Designing a minibinder against a type I restriction enzyme R protein domain

This site asks a binder to satisfy several kinds of chemistry at once. Nonpolar side chains on the target's helices lie beside acidic and basic residues and a strand with exposed backbone groups, and any polar group that loses its water needs a new partner. The target is the type I restriction enzyme R protein N-terminal domain-containing protein from Gloeothece citriformis, possibly a single domain of it. All structures and outcomes here come from a structural model, so they are plausible predictions that have not been checked by experiment.

Target sequence: MSSSNSMIFKSFMNNFWDIVVLDQEYKPVLVVEVKRRFNVSPLSAAQFRHNLFANQMMTKASFFLLAFPDKFYLWTQGEAQLENYQPDFIIDARPILKPYFEKAGVSPEQITPVSLELLIGVWLESIIESQKPCEEIEINQQWVIESGLYDAIAKGHLVYEAAA

Starting design, an 87-residue minibinder: DEEEEVEEAAEEIEEAYEELEEFLEEDEEDEDEDEDVNVVQFARILYSPRWASSVSASTLQRLARTLRSFARKVRRRRRRRRRRRRR

Backbone model:
């Protein structure tokens, strides 16, 4: 049993991912957690991911993205290596998200957590919809192709606050 | 007819925006969060098809489904906040 009231709230929140992307057969392929935090280290990101799975937040998706306004951390091998599993990709999110913040007229420091989830979702939708990734995905996002993420989510279905 | 399909899909997106507004208005007073004030504005700006010069009916239908999923999330979060305040 969880040790405290904060663990009870975490377990309840951890039953649903902030964002899930399903493939064309409606199988989960990417789960996303979005946090409005800055300067989170790779070690802290890995610990956060570890704690989610240790508290029974489970998924069959191979890809896990932890999204902050300044950094993305991507794991590509699912739950296979929970201990000391460091992110496979560490991405500077600032140039990726800058056009979306500019379009919305809000700074990363001013955006609310719910609006940040929406902004991340819109960015992911642009990847899902992309038909010509070599031409349409900018150089600062080549990791999307290299990691296999594009192939996993292309033409998929994005759902907010879902079980995977 | 492609033009008719696009028009129907555009109506679905507009309905999704209206649903989001309704869920934000379920509480008669705006309690305290800036995120409630801004989220419809962000949704209309960010889910606008302006970043695509030509958008197919299937793209619009997918975006409408996604936006409705987001609207349901907003409603669930607001209902949880009301329960915590009443309890």
């Amino acid at each position: 049993m969880s040790s405290s009231n904060s663990m009870i709230f975490k377990s309840f929140m951890n039953n649903f991912w902030d964002i899930v992307v399903l493939d064309q057969e409606y199988k989960p392929v990417l789960v996303v957690e979005v946090k409005r935090r800055f300067n989170v280290s790779p070690l802290s990101a890995a610990q956060f991911r570890h704690n989610l799975f240790a508290n029974q937040m489970m998924t069959k998706a191979s890809f896990f993205l932890l999204a902050f306004p300044d950094k993305f951390y991507l794991w590509t091998q699912g739950e296979a290596q929970l201990e000391n599993y460091q992110p496979d990709f560490i991405i500077d999110a600032r140039p990726i998200l800058k056009p979306y913040f500019e379009k919305a007229g809000v700074s990363p420091e001013q955006i609310t957590p719910v609006s940040l989830e929406l902004l991340i979702g819109v960015w992911l939708e642009s990847i899902i919809e992309s038909q010509k990734p070599c031409e349409e995905i900018e150089i600062n996002q080549q990791w999307v192709i290299e990691s296999g993420l594009y192939d996993a989510i292309a033409k998929g279905h994005l759902v907010y606050e879902a079980a995977a | 007819d492609e033009e008719e399909e696009v028009e129907e899909a555009a109506e679905e997106i507009e309905e999704a925006y209206e649903e989001l507004e309704e869920f934000l208005e379920e509480d008669e007073e705006d309690e305290d969060e800036d995120e409630d004030v801004n989220v419809v504005q962000f949704a209309r700006i960010l889910y606008s098809p302006r970043w695509a010069s030509s958008v197919s009916a299937s793209t619009l239908q997918r975006l409408a489904r996604t936006l409705r999923s987001f609207a349901r999330k907003v409603r669930r979060r607001r209902r949880r906040r009301r329960r915590r305040r009443r309890r």

The binder meets the target through helix 2, helix 3 and the loop before helix 2. Every edit is to the binder, and each trial starts from the best design so far and is compared with it. Edits are carried forward only where stated.

Problem 1. What does Thr66Trp, in helix 3, do to predicted binding?

Solution. Predicted binding is greatly reduced. Thr66 hydrogen bonds to target Glu125 and the backbone of Leu158, while packing against Leu158 and Tyr160. With tryptophan, the binder has no reliable placement, probably because the large ring cannot fit this snug, partly polar spot.

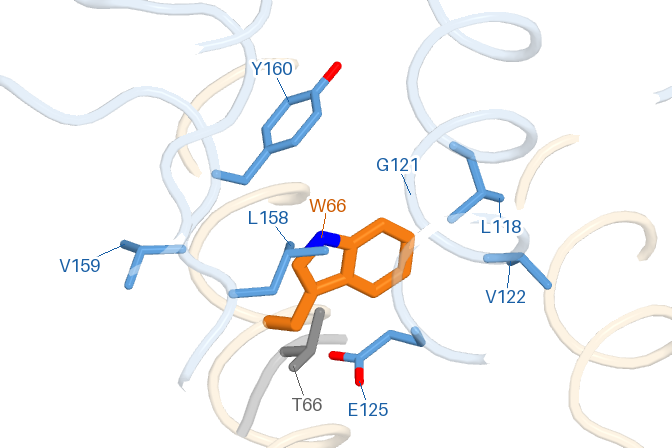
Thr66Trp near target Glu125, Leu158 and Tyr160, with the old side chain gray, the new one orange and target residues blue. Here and below, any dashes link polar atoms that lie close in one sampled model; the discussion ignores those that don't recur across predictions.

Problem 2. What follows from the charge reversal Arg80Glu, late in helix 3?

Solution. The edit is predicted to be neutral. Arg80 forms a salt bridge with target Glu161, whereas glutamate only grazes target Asn14. That bridge seems dispensable.

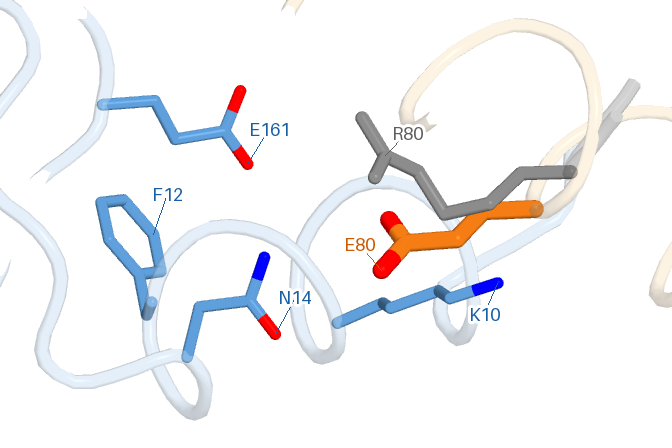
Arg80Glu with target Asn14 and Glu161.

Problem 3. How does the design fare with Ile45Ser in helix 2 and Ser69Trp in helix 3?

Solution. Computed binding goes down sharply. Ile45 rests against target Lys103, while Ser69 touches target Val159 and hydrogen bonds to the backbone of Tyr160. The variant's position is uncertain. Losing that hydrogen bond may matter, but either edit could be responsible.

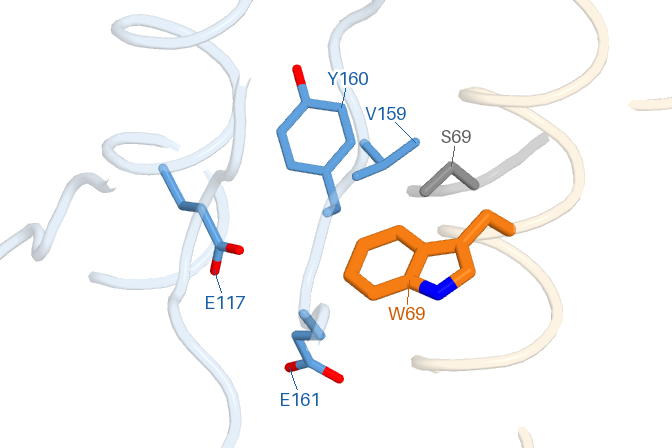
Ser69Trp beside target Val159 and Tyr160.

Problem 4. What happens with Arg65Lys and Phe70Gln, both in helix 3?

Solution. There is a large predicted loss. Arg65 hardly reaches target His157, but Phe70 lies against target Val114, Leu118 and Tyr160. No dependable complex emerges. Putting a polar amide on that nonpolar patch is the likelier cause, though the edits are not separated.

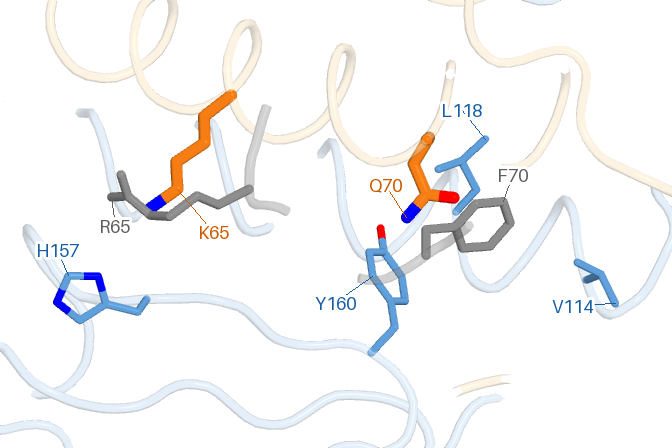
Phe70Gln and Arg65Lys laid onto the earlier design's pose, with target Val114, Leu118, His157 and Tyr160.

Problem 5. What is the effect of Arg76Trp in helix 3?

Solution. Predicted binding is reduced. Arg76 engages target Glu161 through packing, a salt bridge and a hydrogen bond to its backbone. The variant cannot be placed with confidence. Tryptophan has no charge to offer, which suggests that this pairing matters more than the one made by binder Arg80.

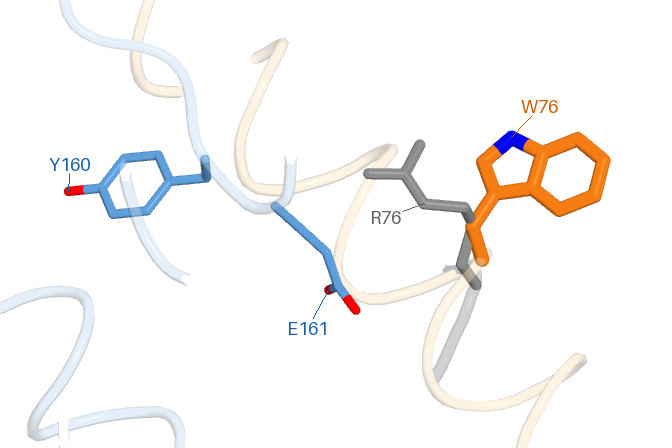
Arg76Trp near target Tyr160 and Glu161.

Problem 6. What do Ala43Val in helix 2 and Ser69Gly in helix 3 do together?

Solution. The pair is predicted to be strongly deleterious. Ala43 only brushes target Leu118, while Ser69 bonds to the target strand, and the new contacts are uncertain. Glycine removes the hydroxyl and tends to destabilize helices, a plausible explanation, although valine may contribute.

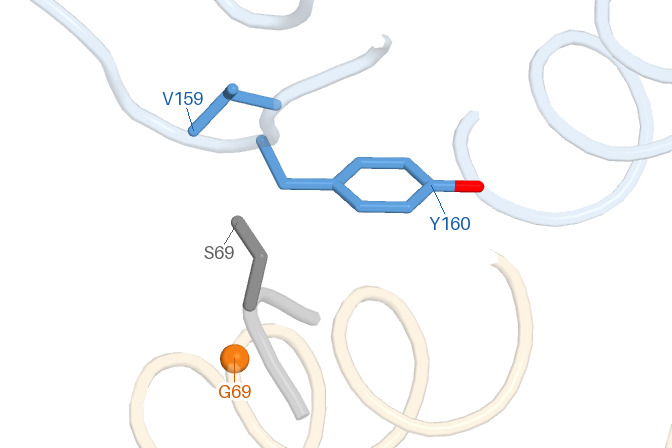
Ser69Gly with target Val159 and Tyr160.

Problem 7. How does the design respond to Glu35Arg in the loop and Phe70Ile in helix 3?

Solution. Computed binding falls steeply. Glu35 touches target Thr112 and Phe70 covers the nonpolar patch, but the variant finds no convincing arrangement. Isoleucine may lack the ring's reach, or the loop's reversed charge may interfere.

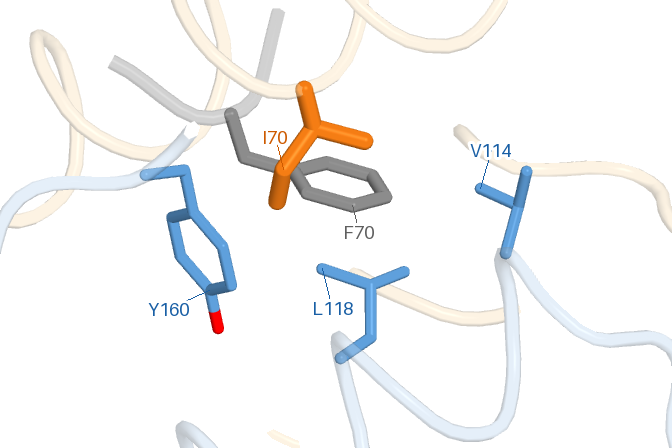
Phe70Ile facing target Val114, Leu118 and Tyr160.

Problem 8. What comes of Leu46Gln in helix 2?

Solution. The result is a large predicted loss. Leu46 nestles among target Tyr100, Leu118, Leu119 and Val122, and with glutamine the binding geometry is unresolved. Glutamine is similar in size, so the cost of burying its polar amide is the likely reason.

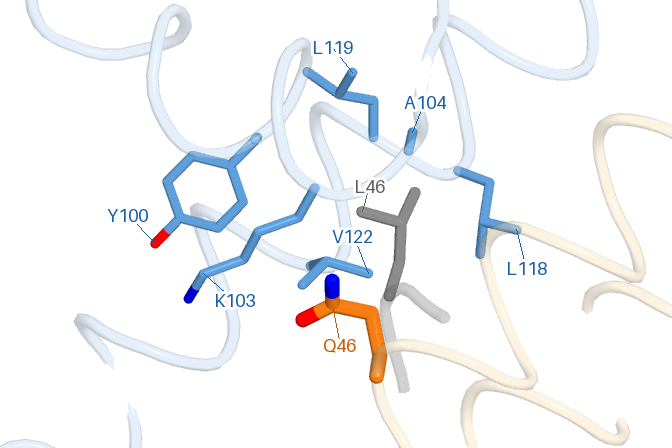
Leu46Gln among target Tyr100, Leu118, Leu119 and Val122.

Problem 9. What does Phe70Asn, in helix 3, do alone?

Solution. Predicted binding is again greatly reduced. The ring that covers target Val114, Leu118 and Tyr160 is gone, and no trustworthy placement remains. This trial isolates position 70 and, consistent with the glutamine and isoleucine variants, suggests a need for a large aromatic side chain.

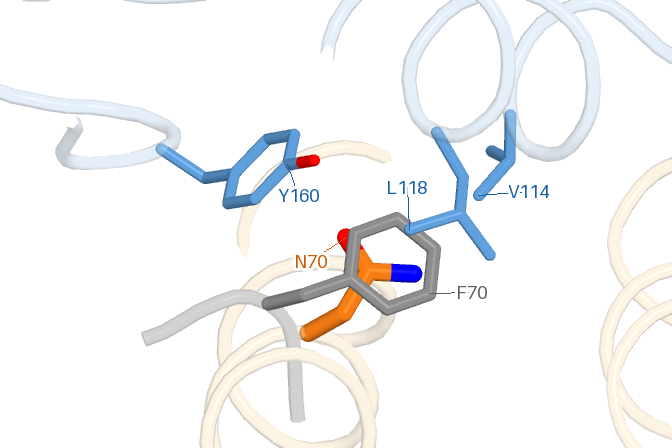
Phe70Asn with target Val114, Leu118 and Tyr160.

Problem 10. What happens with Phe42Ile in helix 2 and Leu63Arg in helix 3?

Solution. Predicted binding is greatly improved. Phe42 contacts target Ala104, Val106, Ile111 and Ser115, of which isoleucine keeps only Ala104. Position 63 trades packing against target Glu125 for a salt bridge with Glu129. Binder Leu46 gains target Ala104 and loses Leu118, and binder Thr66 loses its bond to the target's Leu158 backbone.

Arginine plausibly suits this acidic stretch, and a smaller residue at 42 may let helix 2 settle differently, but neither edit can be credited alone. Both are carried forward in the new best design so far.

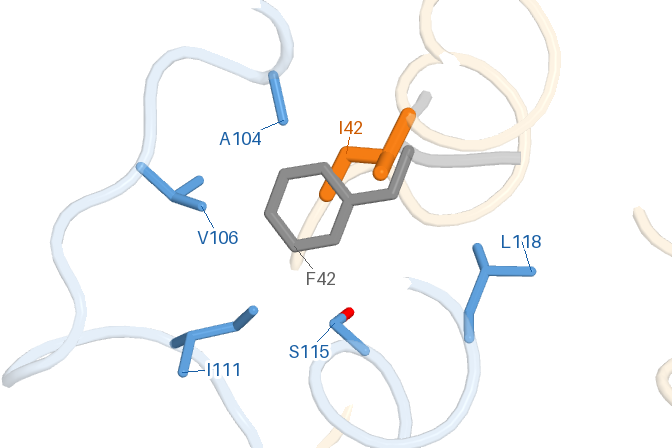
Phe42Ile near target Ala104, Val106, Ile111 and Ser115.

Problem 11. What is the effect of Tyr47Met in helix 2 with Arg63His in helix 3?

Solution. Computed binding goes down. Tyr47 lies against target Val122 and Glu125, whereas methionine only skims Leu118 and Val122. Histidine still touches target Glu129, but a hydrogen bond replaces the salt bridge. Looser packing, weaker charge pairing or both could account for this.

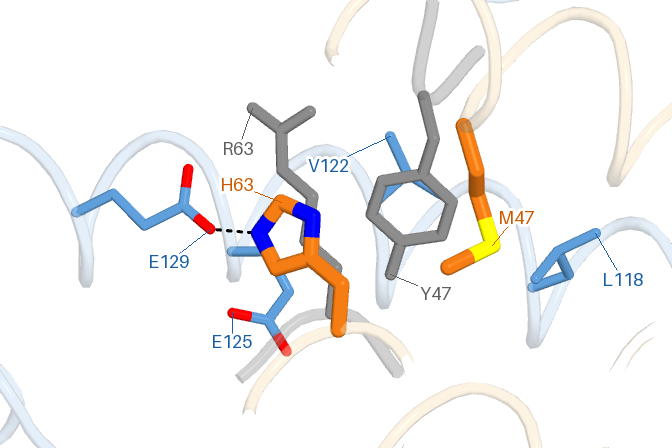
Tyr47Met and Arg63His with target Leu118, Val122, Glu125 and Glu129.

Problem 12. How do Arg62Glu and Ser69Tyr, both in helix 3, fare?

Solution. They bring a large predicted loss. Arg62 leans on target Glu125, while its replacement puts a negative charge near target Glu129. Tyr69 hydrogen bonds to target Glu117 and Glu161 but gives up serine's bond to the Tyr160 backbone. Other contacts shift, and the salt bridge of binder Arg63 disappears. Repulsion and added bulk may both displace the helix.

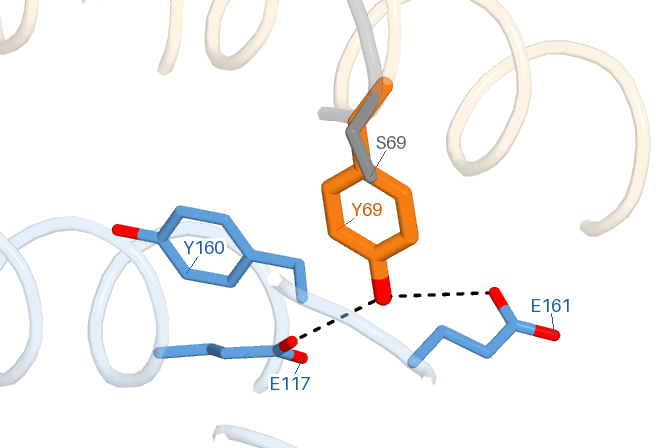
Ser69Tyr with target Glu117, Tyr160 and Glu161, the old binder laid onto the new pose.

Problem 13. What follows from Glu35Phe in the loop and Arg62Tyr in helix 3?

Solution. This pair is predicted to be strongly deleterious. Position 35 touches target Val114 before and after. Tyr62 keeps target Glu125, adds His157 and hydrogen bonds to the Leu158 backbone. These contacts do not explain the result.

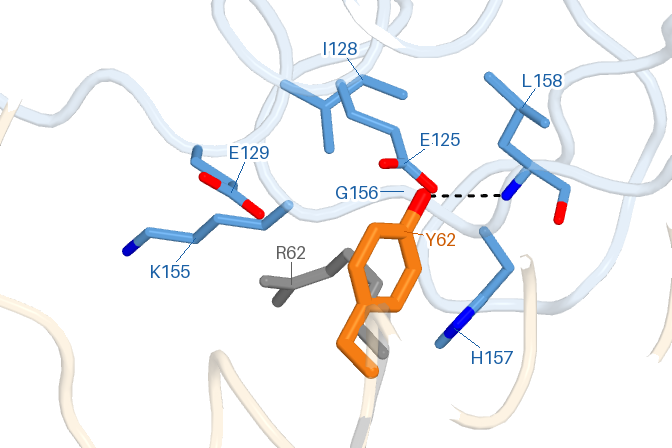
Arg62Tyr near target Glu125, His157 and Leu158.

Problem 14. What do Ala43Val in helix 2 and Lys73Arg in helix 3 do?

Solution. Predicted binding is reduced. Position 43 still scarcely reaches target Leu118, and arginine keeps lysine's salt bridge to target Glu117 and its packing against Tyr160 and Glu161. Binder Leu46 loses target Leu119, while binder Thr59 gains target Glu129. Such small shifts leave the cause unclear.

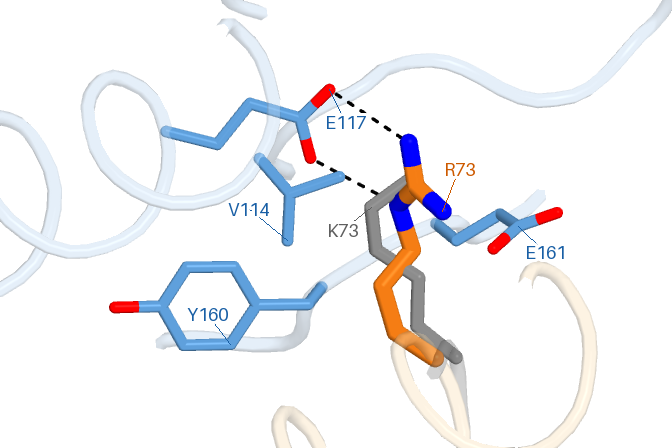
Lys73Arg with target Glu117, Tyr160 and Glu161.

Problem 15. How does the design respond to Ile45Glu in helix 2?

Solution. Computed binding goes up. Position 45 keeps its backbone hydrogen bond to target Lys103 but no longer packs against it. In the loop, binder Asp34 now touches target Pro113 and uses its backbone to hydrogen bond with target Thr112 and the Val114 backbone. Glutamate may suit the nearby lysine's charge, although no salt bridge appears and the benefit could be indirect. Ile45Glu is carried forward in the best design so far.

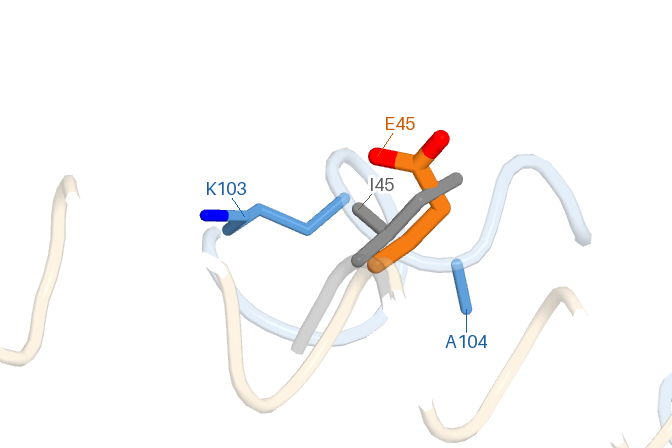
Ile45Glu beside target Lys103 and Ala104.

Problem 16. What comes of Glu14Met in helix 1 and Glu29Asp in the loop?

Solution. The outcome is a predicted loss. Neither position has a lasting target contact before or after. Yet binder Asp34 loses its backbone hydrogen bonds and binder Glu35 leaves target Val114, suggesting an indirect effect on the loop's shape.

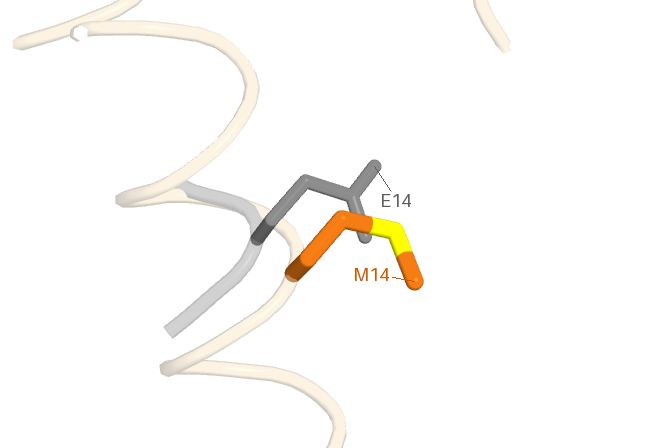
Glu14Met, with no target residue close enough to be drawn.

Problem 17. What happens with Asn38Gln in the loop and Leu46Tyr in helix 2?

Solution. Predicted binding is essentially unchanged. Asn38 has no stable partner, whereas glutamine packs against target Val106, Ile111 and Ser115 and hydrogen bonds to Thr112, Ser115 and the backbones of Gln110 and Thr112. Tyr46 keeps target Tyr100 and Val122 but loses Ala104, Leu118 and Leu119, all touched by leucine in the best design so far. Binder Asp34 also lets go. The new and lost contacts may cancel, and neither edit is kept.

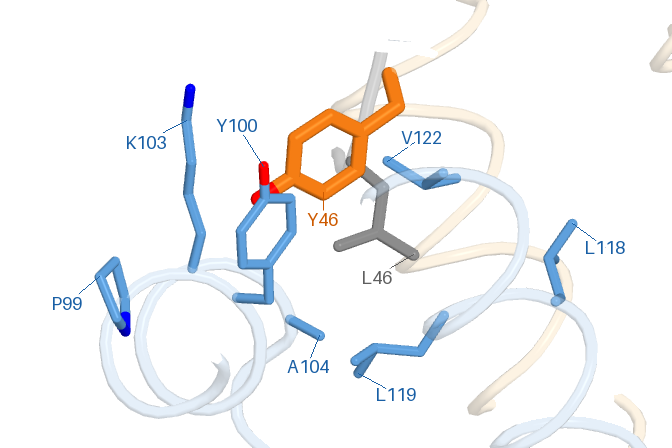
Leu46Tyr among target Tyr100, Ala104, Leu118, Leu119 and Val122.

Problem 18. What if Leu46Tyr is paired instead with Glu35Asp in the loop?

Solution. Computed binding drops sharply. Asp35 keeps target Val114 and adds Thr112. Tyr46 touches target Tyr100, Lys103 and Val122 but again misses Ala104, Leu118 and Leu119, and binder Asp34 again disengages. Tyrosine may fit the pocket poorly, with Gln38 compensating in the previous trial, though a cost from Asp35 cannot be excluded.

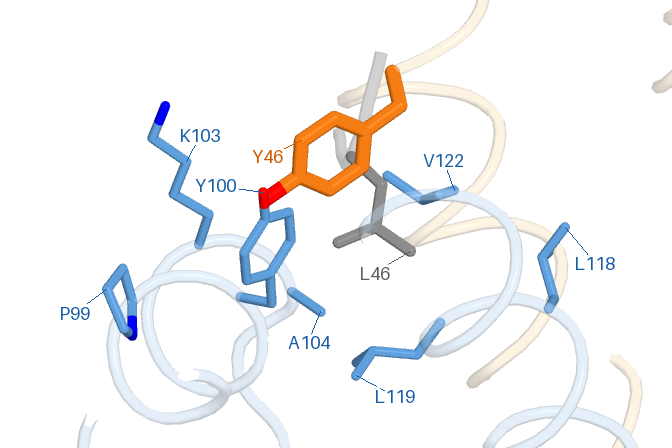
Leu46Tyr with target Tyr100, Lys103, Leu118, Leu119 and Val122.

The overall best design carries Phe42Ile, Ile45Glu and Leu63Arg. Its predicted binding is greatly improved over the start, and its interface is modelled with confidence.

Final sequence: DEEEEVEEAAEEIEEAYEELEEFLEEDEEDEDEDEDVNVVQIARELYSPRWASSVSASTLQRRARTLRSFARKVRRRRRRRRRRRRR

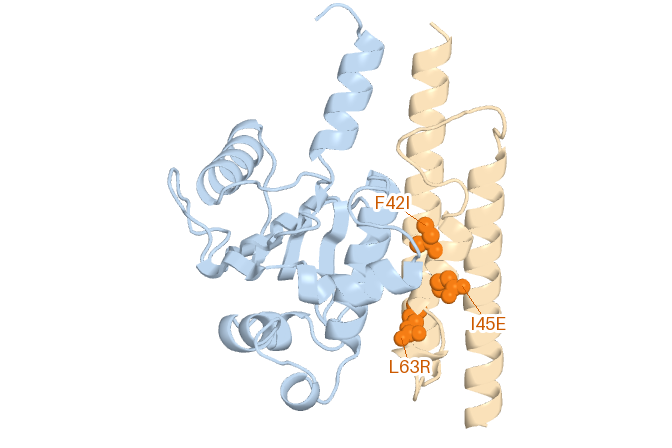
The whole final complex, with the target pale blue, the binder pale orange and side chains that differ from the start as orange spheres.

The predictions favor a nonpolar center built on binder Leu46, in the pocket around target Tyr100 and Leu119, and binder Phe70, over target Val114, Leu118 and Tyr160. Along the target strand they favor small hydroxyl side chains: Thr66 and, on the evidence of paired edits only, Ser69.

Around this center, they favor positive binder residues facing target glutamates: Arg76 at Glu161 and, less certainly, Arg63 at Glu129 and Lys73 at Glu117. Binder position 80 tolerates charge reversal. The preferred binder also has glutamate at 45, isoleucine at 42 together with Arg63, tyrosine at 47, and a loop lying against target Thr112 to Val114.

The predictions argue against polar amides at binder positions 46 and 70 and tryptophan at 66 or 76. More tentatively, they discourage glycine or bulky rings at 69 and a negative charge beside target Glu129.